# Tuning a nanobody against a Burkholderiales hotdog fold thioesterase

Target thioesterase: MNTEDSNDLQRLAEGCMQLMRARDHTLTRFGITVDAIGPGTARLSMMFDETTANGLGMAHGGFIFLLADCAFAYACNSRNRYAVGQFCNIVYIKAGEKSGRYTATAEERSLTARSGVYDVTVRDEDLQLIAEFRGHSRIVEGTYFPE

Starting nanobody: EVQLQASGGGLVQAGGSLRLSCAASGRTSDIIATAWFRQAPGKEREFVTAILIIGLLTSYTDSVKGRFTISRDNAKNTVYLEMNSLKPEDTAVYYCATSTNTDTHYYRREDYYNYWGQGTQVTVSS

Here is the predicted structure of the unmutated complex.
């Protein structure tokens, strides 16, 4: 497998996403869709409503975190190596309305042999920045496709 | 729910070439891998080659490396096997098979494949 061609890397990212998503019950349960995938990148979205609101009537921070974490997971698993989260943190920039389609966009910032750093933004359907998330991944044993 | 039509077999002299086709119909969007297996008279069916959904991974049994090439036409849902420099030992019924199984590391095994074509005879005379 030649992974230096940008088209080959894109196809690999798509294949990894397909295999990962096929068994991802969290995406199905909460209606999270993978809107775009690329080498080290992912965009996912989810419809928020009353069932995902917190006690103040706003978008629940736990669901915002879940969406960001899913985007991080798909981005760091896009290069044919299994990867898990080791550290994650989130900053909630603005309180979110309880309703509407929220989008998380993950981008790889660095990648070493064993670890990666990914930034995720979460925006509401008006494109307002709701949260900034940083995930630190650890590459573990296993691949989605034979090497 | 996947139907496979294998074709392109025939009689050819040693050193000749053939192209086999495996056309898939039905629920083809879930196909992860397509492979060719072959069964010579009195022998067990053996793995020949496979192509996975990314198209970047192709694999060949040692006896056909450099002579056989697997490729895919996504628009036609068809996988091809170009067979060159054919030998009498290549004489067999060739079967195409597909899998929807995401455990891709097992792609050389017969039991990895859940849909099979009827086969096409390839005969290589000396």
């Amino acid at each position: 497998m030649n992974t230096e061609d940008s088209n080959d890397l894109q196809r690999l990212a798509e294949g990894c996403m397909q295999l990962m998503r096929a068994r991802d019950h969290t995406l199905t349960r909460f209606g999270i869709t993978v809107d775009a995938i690329g080498p080290g990148t992912a965009r996912l979205s989810m419809m928020f409503d009353e069932t995902t609101a917190n006690g103040l009537g706003m978008a629940h921070g736990g669901f915002i975190f879940l969406l960001a974490d899913c985007a991080f997971a798909y981005a760091c698993n896009s290069r044919n190596r299994y990867a898990v989260g080791q550290f994650c943190n989130i900053v909630y920039i603005k309180a979110g309305e309880k309703s509407g389609r929220y989008t998380a966009t993950a981008e790889e910032r660095s990648l070493t042999a064993r670890s990666g750093v990914y930034d995720v933004t979460v925006r509401d359907e008006d494109l307002q920045l709701i949260a900034e998330f940083r995930g630190h991944s650890r590459i573990v044993e296993g691949t989605y496709f034979p090497e | 729910e996947v139907q496979l039509q294998a074709s392109g077999g025939g009689l050819v002299q040693a050193g000749g070439s053939l192209r086999l086709s495996c056309a898939a119909s039905g629920r083809t969007s879930d196909i992860i891998a397509t492979a060719w297996f072959r069964q010579a008279p009195g022998k067990e069916r053996e793995f020949v080659t496979a192509i996975l959904i990314i198209g970047l991974l192709t694999s060949y049994t040692d006896s056909v490396k450099g002579r056989f090439t697997i490729s895919r036409d996504n628009a036609k849902n068809t996988v091809y096997l170009e067979m060159n420099s054919l030998k009498p030992e290549d004489t067999a019924v060739y079967y195409c098979a597909t899998s929807t199984n995401t455990d891709t590391h097992y792609y050389r095994r017969e039991d990895y494949y859940n849909y099979w074509g009827q086969g096409t005879q390839v005969t290589v005379s000396s």

The site combines a helical face of the target, running from R11 to R23, with loop residues at both ends of its chain: M1 and the stretch from T143 to P146. The nanobody reaches it mainly through CDR2 and CDR3, and is numbered sequentially rather than by an antibody scheme.

Every structure and binding outcome here is predicted, not measured. Each variant is built on and compared with the parent sequence, meaning the best design up to that point. Mutations always refer to the binder.

## CDR2 between the helix and the C-terminal loop

The first variant combines I53F and G55E. Binder I53 lies against target Q18 and F145, while G55 has no steady partner. This variant's predicted affinity is much lower than the parent's. No reliable complex emerges, so contacts cannot tell us whether the bulky ring or the new charge is responsible. The starting sequence stays.

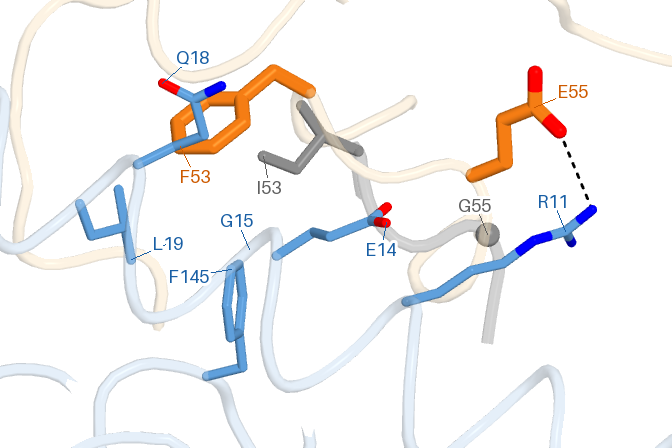
I53F and G55E near target R11, Q18 and F145, with old side chains gray, new ones orange and target residues blue. The close-ups each come from a single predicted structure, whose polar contacts are dashed; the description keeps to bonds found in a majority of the models.

Next come I54D and L57A. I54 nestles among target M1, R11, L12 and F145, and L57 touches P146. With these installed, the binder is expected to be far inferior. The model cannot place it convincingly. Putting a carboxylate in a mostly greasy spot while trimming a leucine plausibly costs too much hydrophobic contact, and both mutations are dropped.

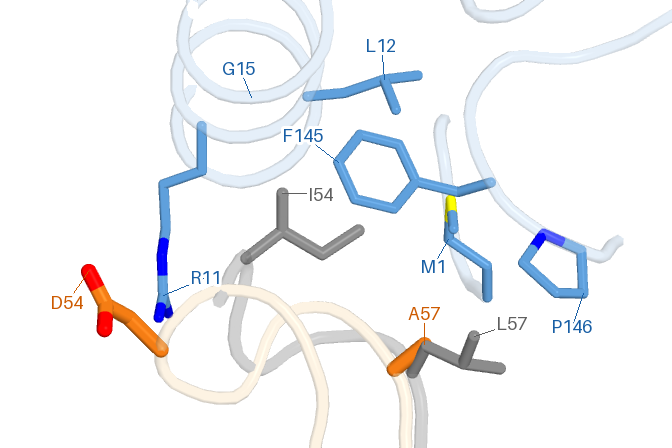
I54D and L57A overlaid on the parent's pose, near target M1, R11, L12, F145 and P146.

L52F and G55D change a leucine resting on target F145 and the partnerless glycine. This pair is probably tighter than the parent, going by the prediction. F52 spans both F145 and P146, D55 only grazes R11, and binder L57 moves from P146 to F145. An aromatic ring suits a phenylalanine-proline surface, making F52 the likelier contributor, though it is not tested alone. Both mutations enter the parent sequence.

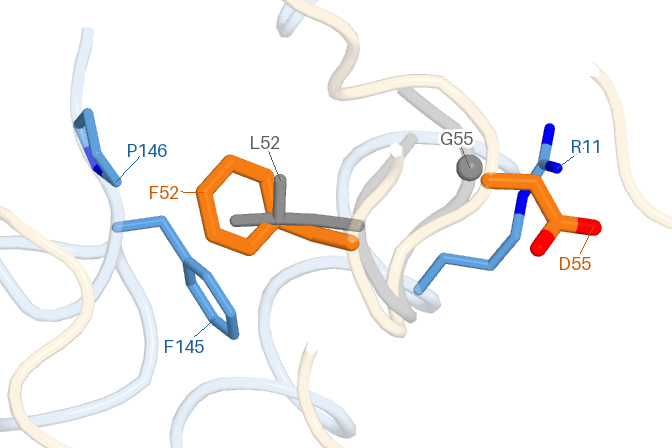
L52F and G55D with target R11, F145 and P146.

## Around target T143 to P146

I32M in CDR1 comes with H105Y in CDR3. I32 touches target L19, while H105 hydrogen bonds to T143, including its backbone, and leans on P146. Predicted affinity drops sharply, and the parent is kept. The variant has no trustworthy pose. Tyrosine probably cannot reproduce the hydrogen bond geometry of the smaller imidazole, but I32M may contribute too.

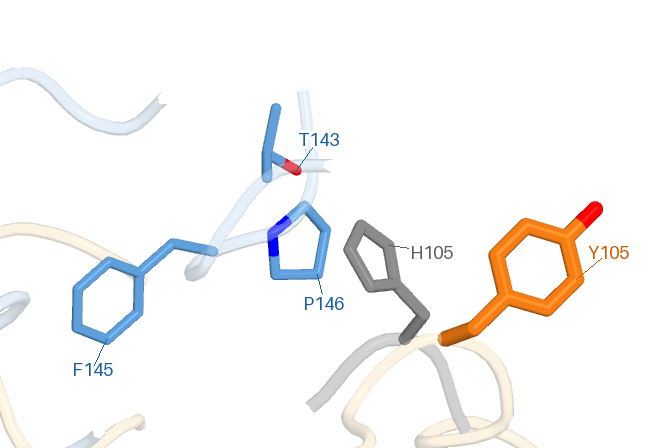
H105Y beside target T143, F145 and P146.

S29F and F52T alter a CDR1 serine with no regular target contact and the ring covering target F145 and P146. Predicted binding is compromised, so neither is kept. Neither new side chain holds a steady contact, although binder L57 picks up P146. Since position 29 stays off the target either way, the lost ring at 52 is the likelier cause.

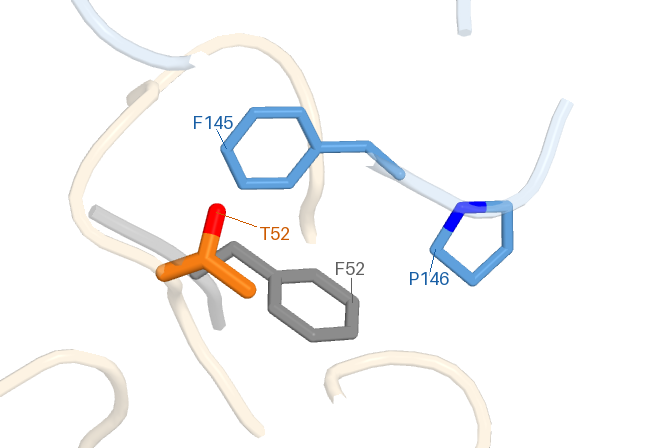
F52T next to target F145 and P146.

I54D now appears with T104K. In this parent I54 touches target L12 and F145, while T104 touches F145 and hydrogen bonds to the Y144 backbone. The modelled effect is a large reduction in binding. No dependable complex forms, and the parent stands. Both mutations put charge beside F145, and a long lysine is unlikely to replace threonine's short-range hydrogen bond.

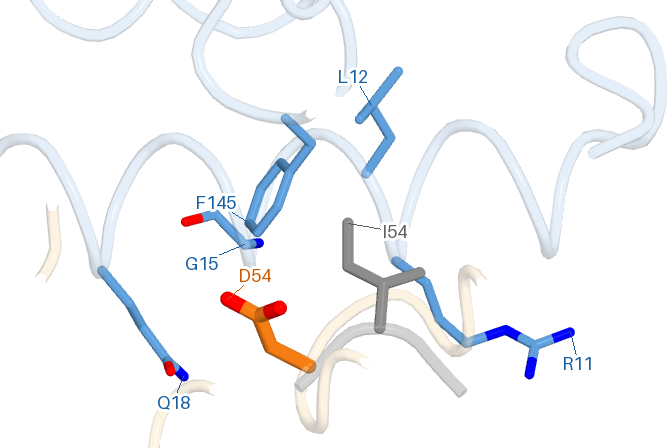
I54D overlaid on the parent's pose, among target R11, L12, G15, Q18 and F145.

F52V and Y107I replace two aromatics that meet target P146, with F52 also covering F145. Computed affinity is far below the parent's, and the pair is discarded. The model finds no convincing arrangement. Flat rings stack well against proline, and shorter, branched side chains presumably leave it poorly covered.

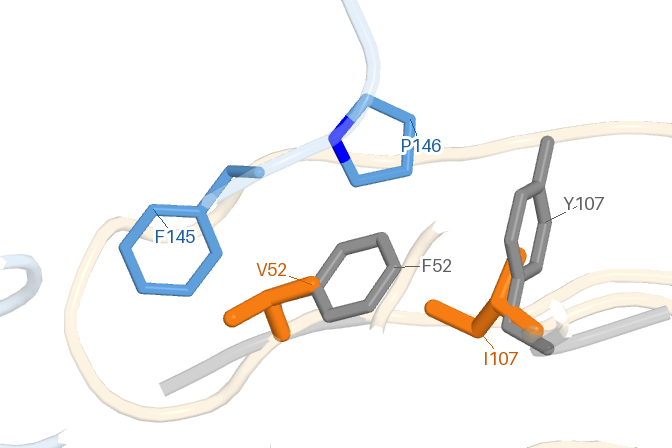
F52V and Y107I overlaid on the parent's pose, with target F145 and P146.

## The CDR2 tip and the helical face

F52P and I53F swap out the ring on target F145 and P146 and the isoleucine on Q18 and F145. The result is predicted to be an inferior binder, leaving the parent unchanged. P52 keeps F145 but loses P146, while F53 reaches G15, Q18, L19 and F145. So phenylalanine can fit at 53 in this background, but its wider contact apparently does not make up for proline at 52.

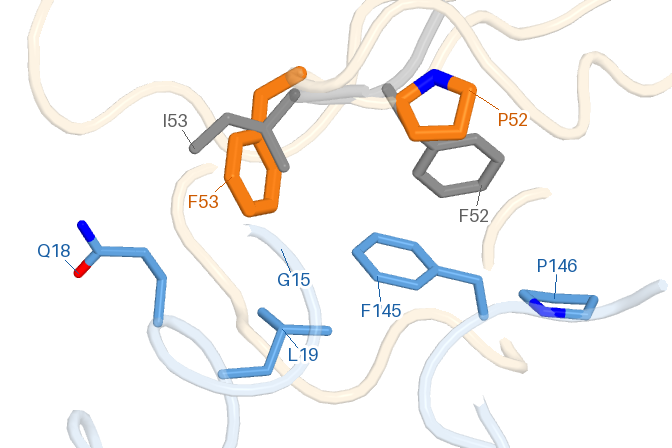
F52P and I53F with target G15, Q18, L19, F145 and P146.

I53M and I54F change the neighboring isoleucines, the first touching target Q18 and F145, the second L12 and F145. The prediction flags this variant as probably tighter than the parent. M53 keeps the same partners, while F54 lies along R11, E14 and G15 and hydrogen bonds to R11 through its own backbone. Binder L56 leaves D8 to take over L12 and F145, and L57 returns from F145 to P146.

Glycine has no side chain, so target G15 likely leaves room for a ring to lie close against the helix. The two mutations share the credit and both carry forward.

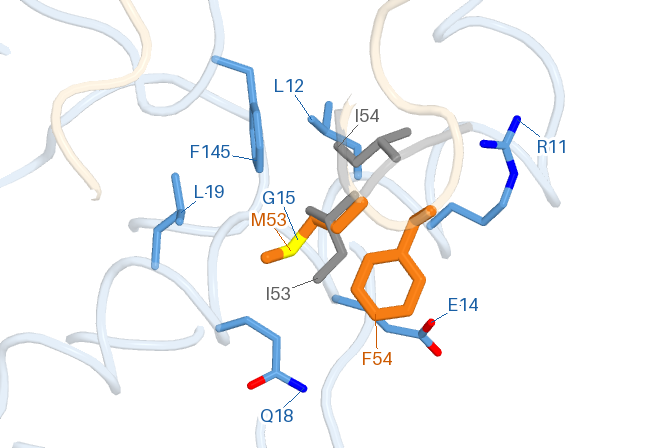
I53M and I54F with target R11, L12, E14, G15, Q18 and F145.

L57M and D103Y involve the leucine on target P146 and a CDR3 aspartate that forms a salt bridge with R23. Expected affinity decreases, so the parent stays. M57 still touches P146, binder T104 gains contact there, and Y103 rests against R23 and hydrogen bonds to it. A neutral contact is probably a poor trade for the charge pair, though L57M is not ruled out.

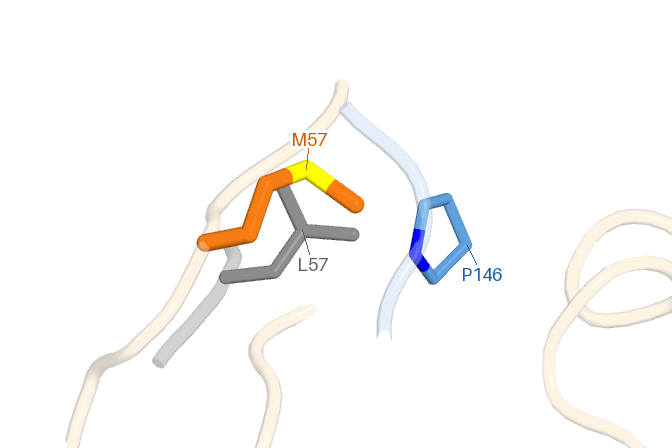
L57M beside target P146.

F54T and T104I remove the ring along target R11, E14 and G15 and the threonine that touches F145 and bonds to the Y144 backbone. Predicted binding is severely compromised, and neither is retained. There is no reliable pose to inspect. Threonine would cover little of the helix, and isoleucine has no hydroxyl to offer Y144, so either could be responsible.

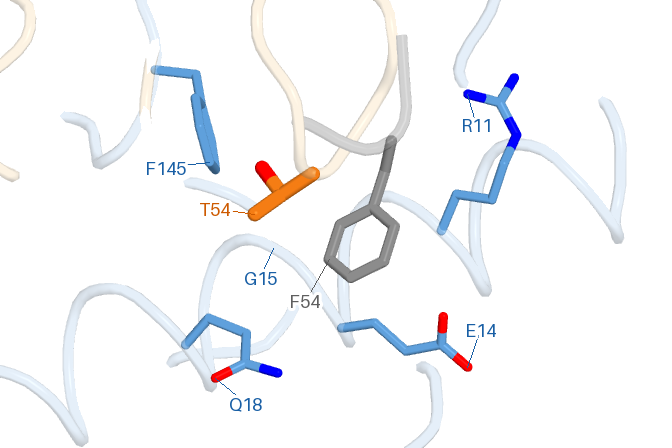
F54T overlaid on the parent's pose, near target R11, E14, G15, Q18 and F145.

F52D and L56N target the binder's contacts on either side of the thioesterase's F145: F52 also touches P146, and L56 also touches R11 and L12. In the model, this variant greatly reduces binding and is set aside. It gives no credible complex, probably because polar groups would have to shed water to sit on a surface offering few hydrogen bond partners.

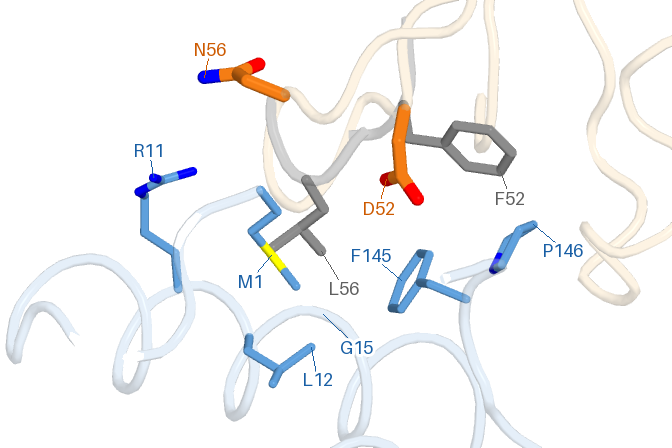
F52D and L56N overlaid on the parent's pose, with target R11, L12, F145 and P146.

## Where CDR2 and CDR3 meet the target

M53I restores the original residue in place of the methionine on target Q18 and F145, and H105V replaces the histidine that bonds to T143 and touches P146. Predicted affinity is much lower, so the parent holds. The binder cannot be placed with confidence. Isoleucine at 53 is tolerated in earlier parents, which casts suspicion on valine, a side chain unable to hydrogen bond.

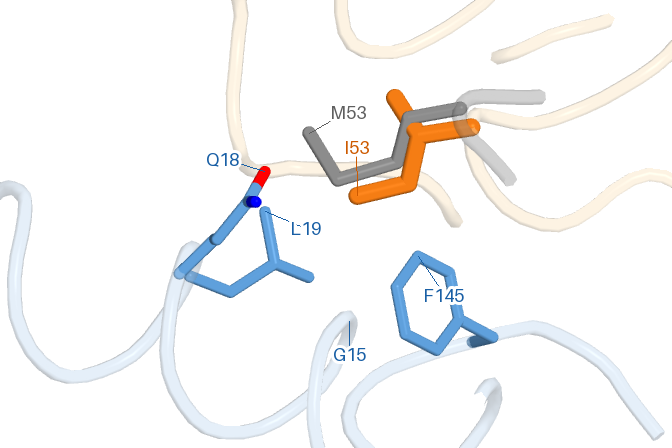
M53I among target G15, Q18, L19 and F145.

M53L and T104V are conservative changes to that same methionine and to the threonine on target F145 and the Y144 backbone. With both installed, the binder is expected to be far inferior, and they are dropped. The pose shifts: L53 touches G15, Q18, L19 and F145, and V104 touches L19 and F145 without the Y144 bond. Binder F52 leaves F145 and P146 for M1, F54 loses its bond to R11, and L56 and L57 pick up E14 and F145, respectively.

Valine is nearly threonine's shape with a methyl in place of the hydroxyl. That suggests the hydroxyl holds the binder in register, although M53L could also drive the shift.

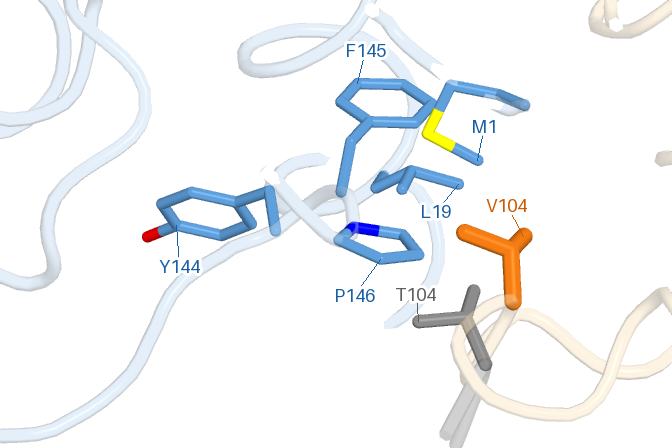
T104V with target L19, Y144, F145 and P146.

F54Y and L57P modify the ring along target R11, E14 and G15 and the leucine on P146. The modelled call is probably tighter than the parent. Y54 keeps those helix partners and adds Q18, with a hydrogen bond to it, while the backbone bond to R11 no longer appears. P57 touches M1 instead of P146, and binder M53 gains L19. The hydroxyl plausibly adds a polar anchor and proline may stiffen CDR2, though their effects cannot be separated. Both join the parent sequence.

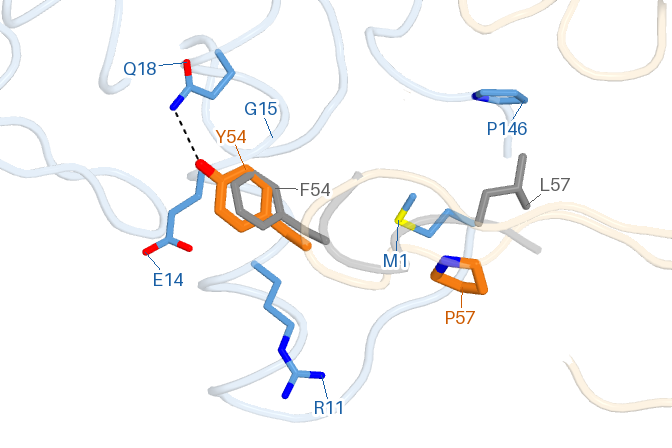
F54Y and L57P with target M1, R11, E14, G15, Q18 and P146.

F52W and H105P change the ring on target F145 and P146 and the histidine that bonds to T143 and touches P146. Computed affinity falls steeply, and the parent remains. No dependable pose results. Proline lacks histidine's hydrogen bonding groups and constrains the backbone, so this pair says little about whether tryptophan alone would fit.

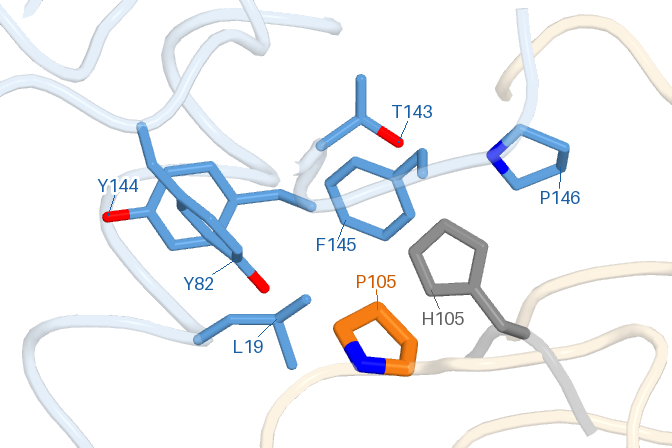
H105P near target T143, Y144, F145 and P146.

P57I and D103S replace the proline on target M1 and the aspartate paired with R23. Predicted binding is heavily compromised, and neither is adopted. The model settles on no convincing complex. Losing the salt bridge is a plausible cause, as with D103Y, and CDR2 may also depend on its proline.

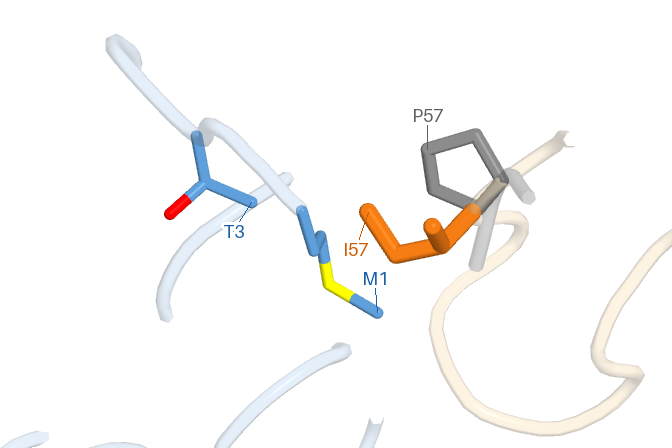
P57I overlaid on the parent's pose, near target M1 and T3.

## The interface as a whole

The best design carries L52F, I53M, I54Y, G55D and L57P, all in CDR2. It is predicted to bind far better than the starting nanobody, with a confidently modelled interface.

Final sequence: EVQLQASGGGLVQAGGSLRLSCAASGRTSDIIATAWFRQAPGKEREFVTAIFMYDLPTSYTDSVKGRFTISRDNAKNTVYLEMNSLKPEDTAVYYCATSTNTDTHYYRREDYYNYWGQGTQVTVSS

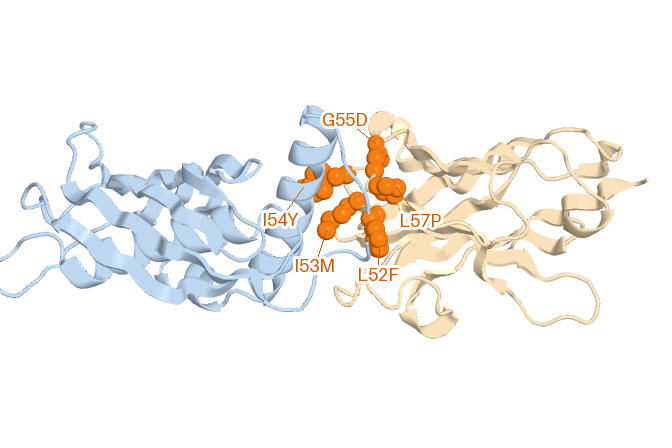
The whole final complex, with the target pale blue, the binder pale orange and side chains that differ from the start as orange spheres.

Because mutations come in pairs, preferences at single positions are inferences. The predictions favor a hydrophobic collar around target F145 and P146: phenylalanine at binder position 52, methionine at 53, leucine at 56 and tyrosine at 107, with I32 on nearby L19. On the helix they favor a ring at 54 lying over G15, preferably a tyrosine that can bond to Q18. D55 and P57 belong to favored pairs, but their own contributions are unclear.

They also favor keeping CDR3's polar anchors: D103 for target R23, T104 for the Y144 backbone and H105 for T143. Every variant that replaces one of these is predicted to bind more weakly. The changes to avoid are small or charged side chains at 52 and 54, polar replacements in the hydrophobic collar, and swaps that give up a CDR3 hydrogen bond or salt bridge, even when the shape is preserved.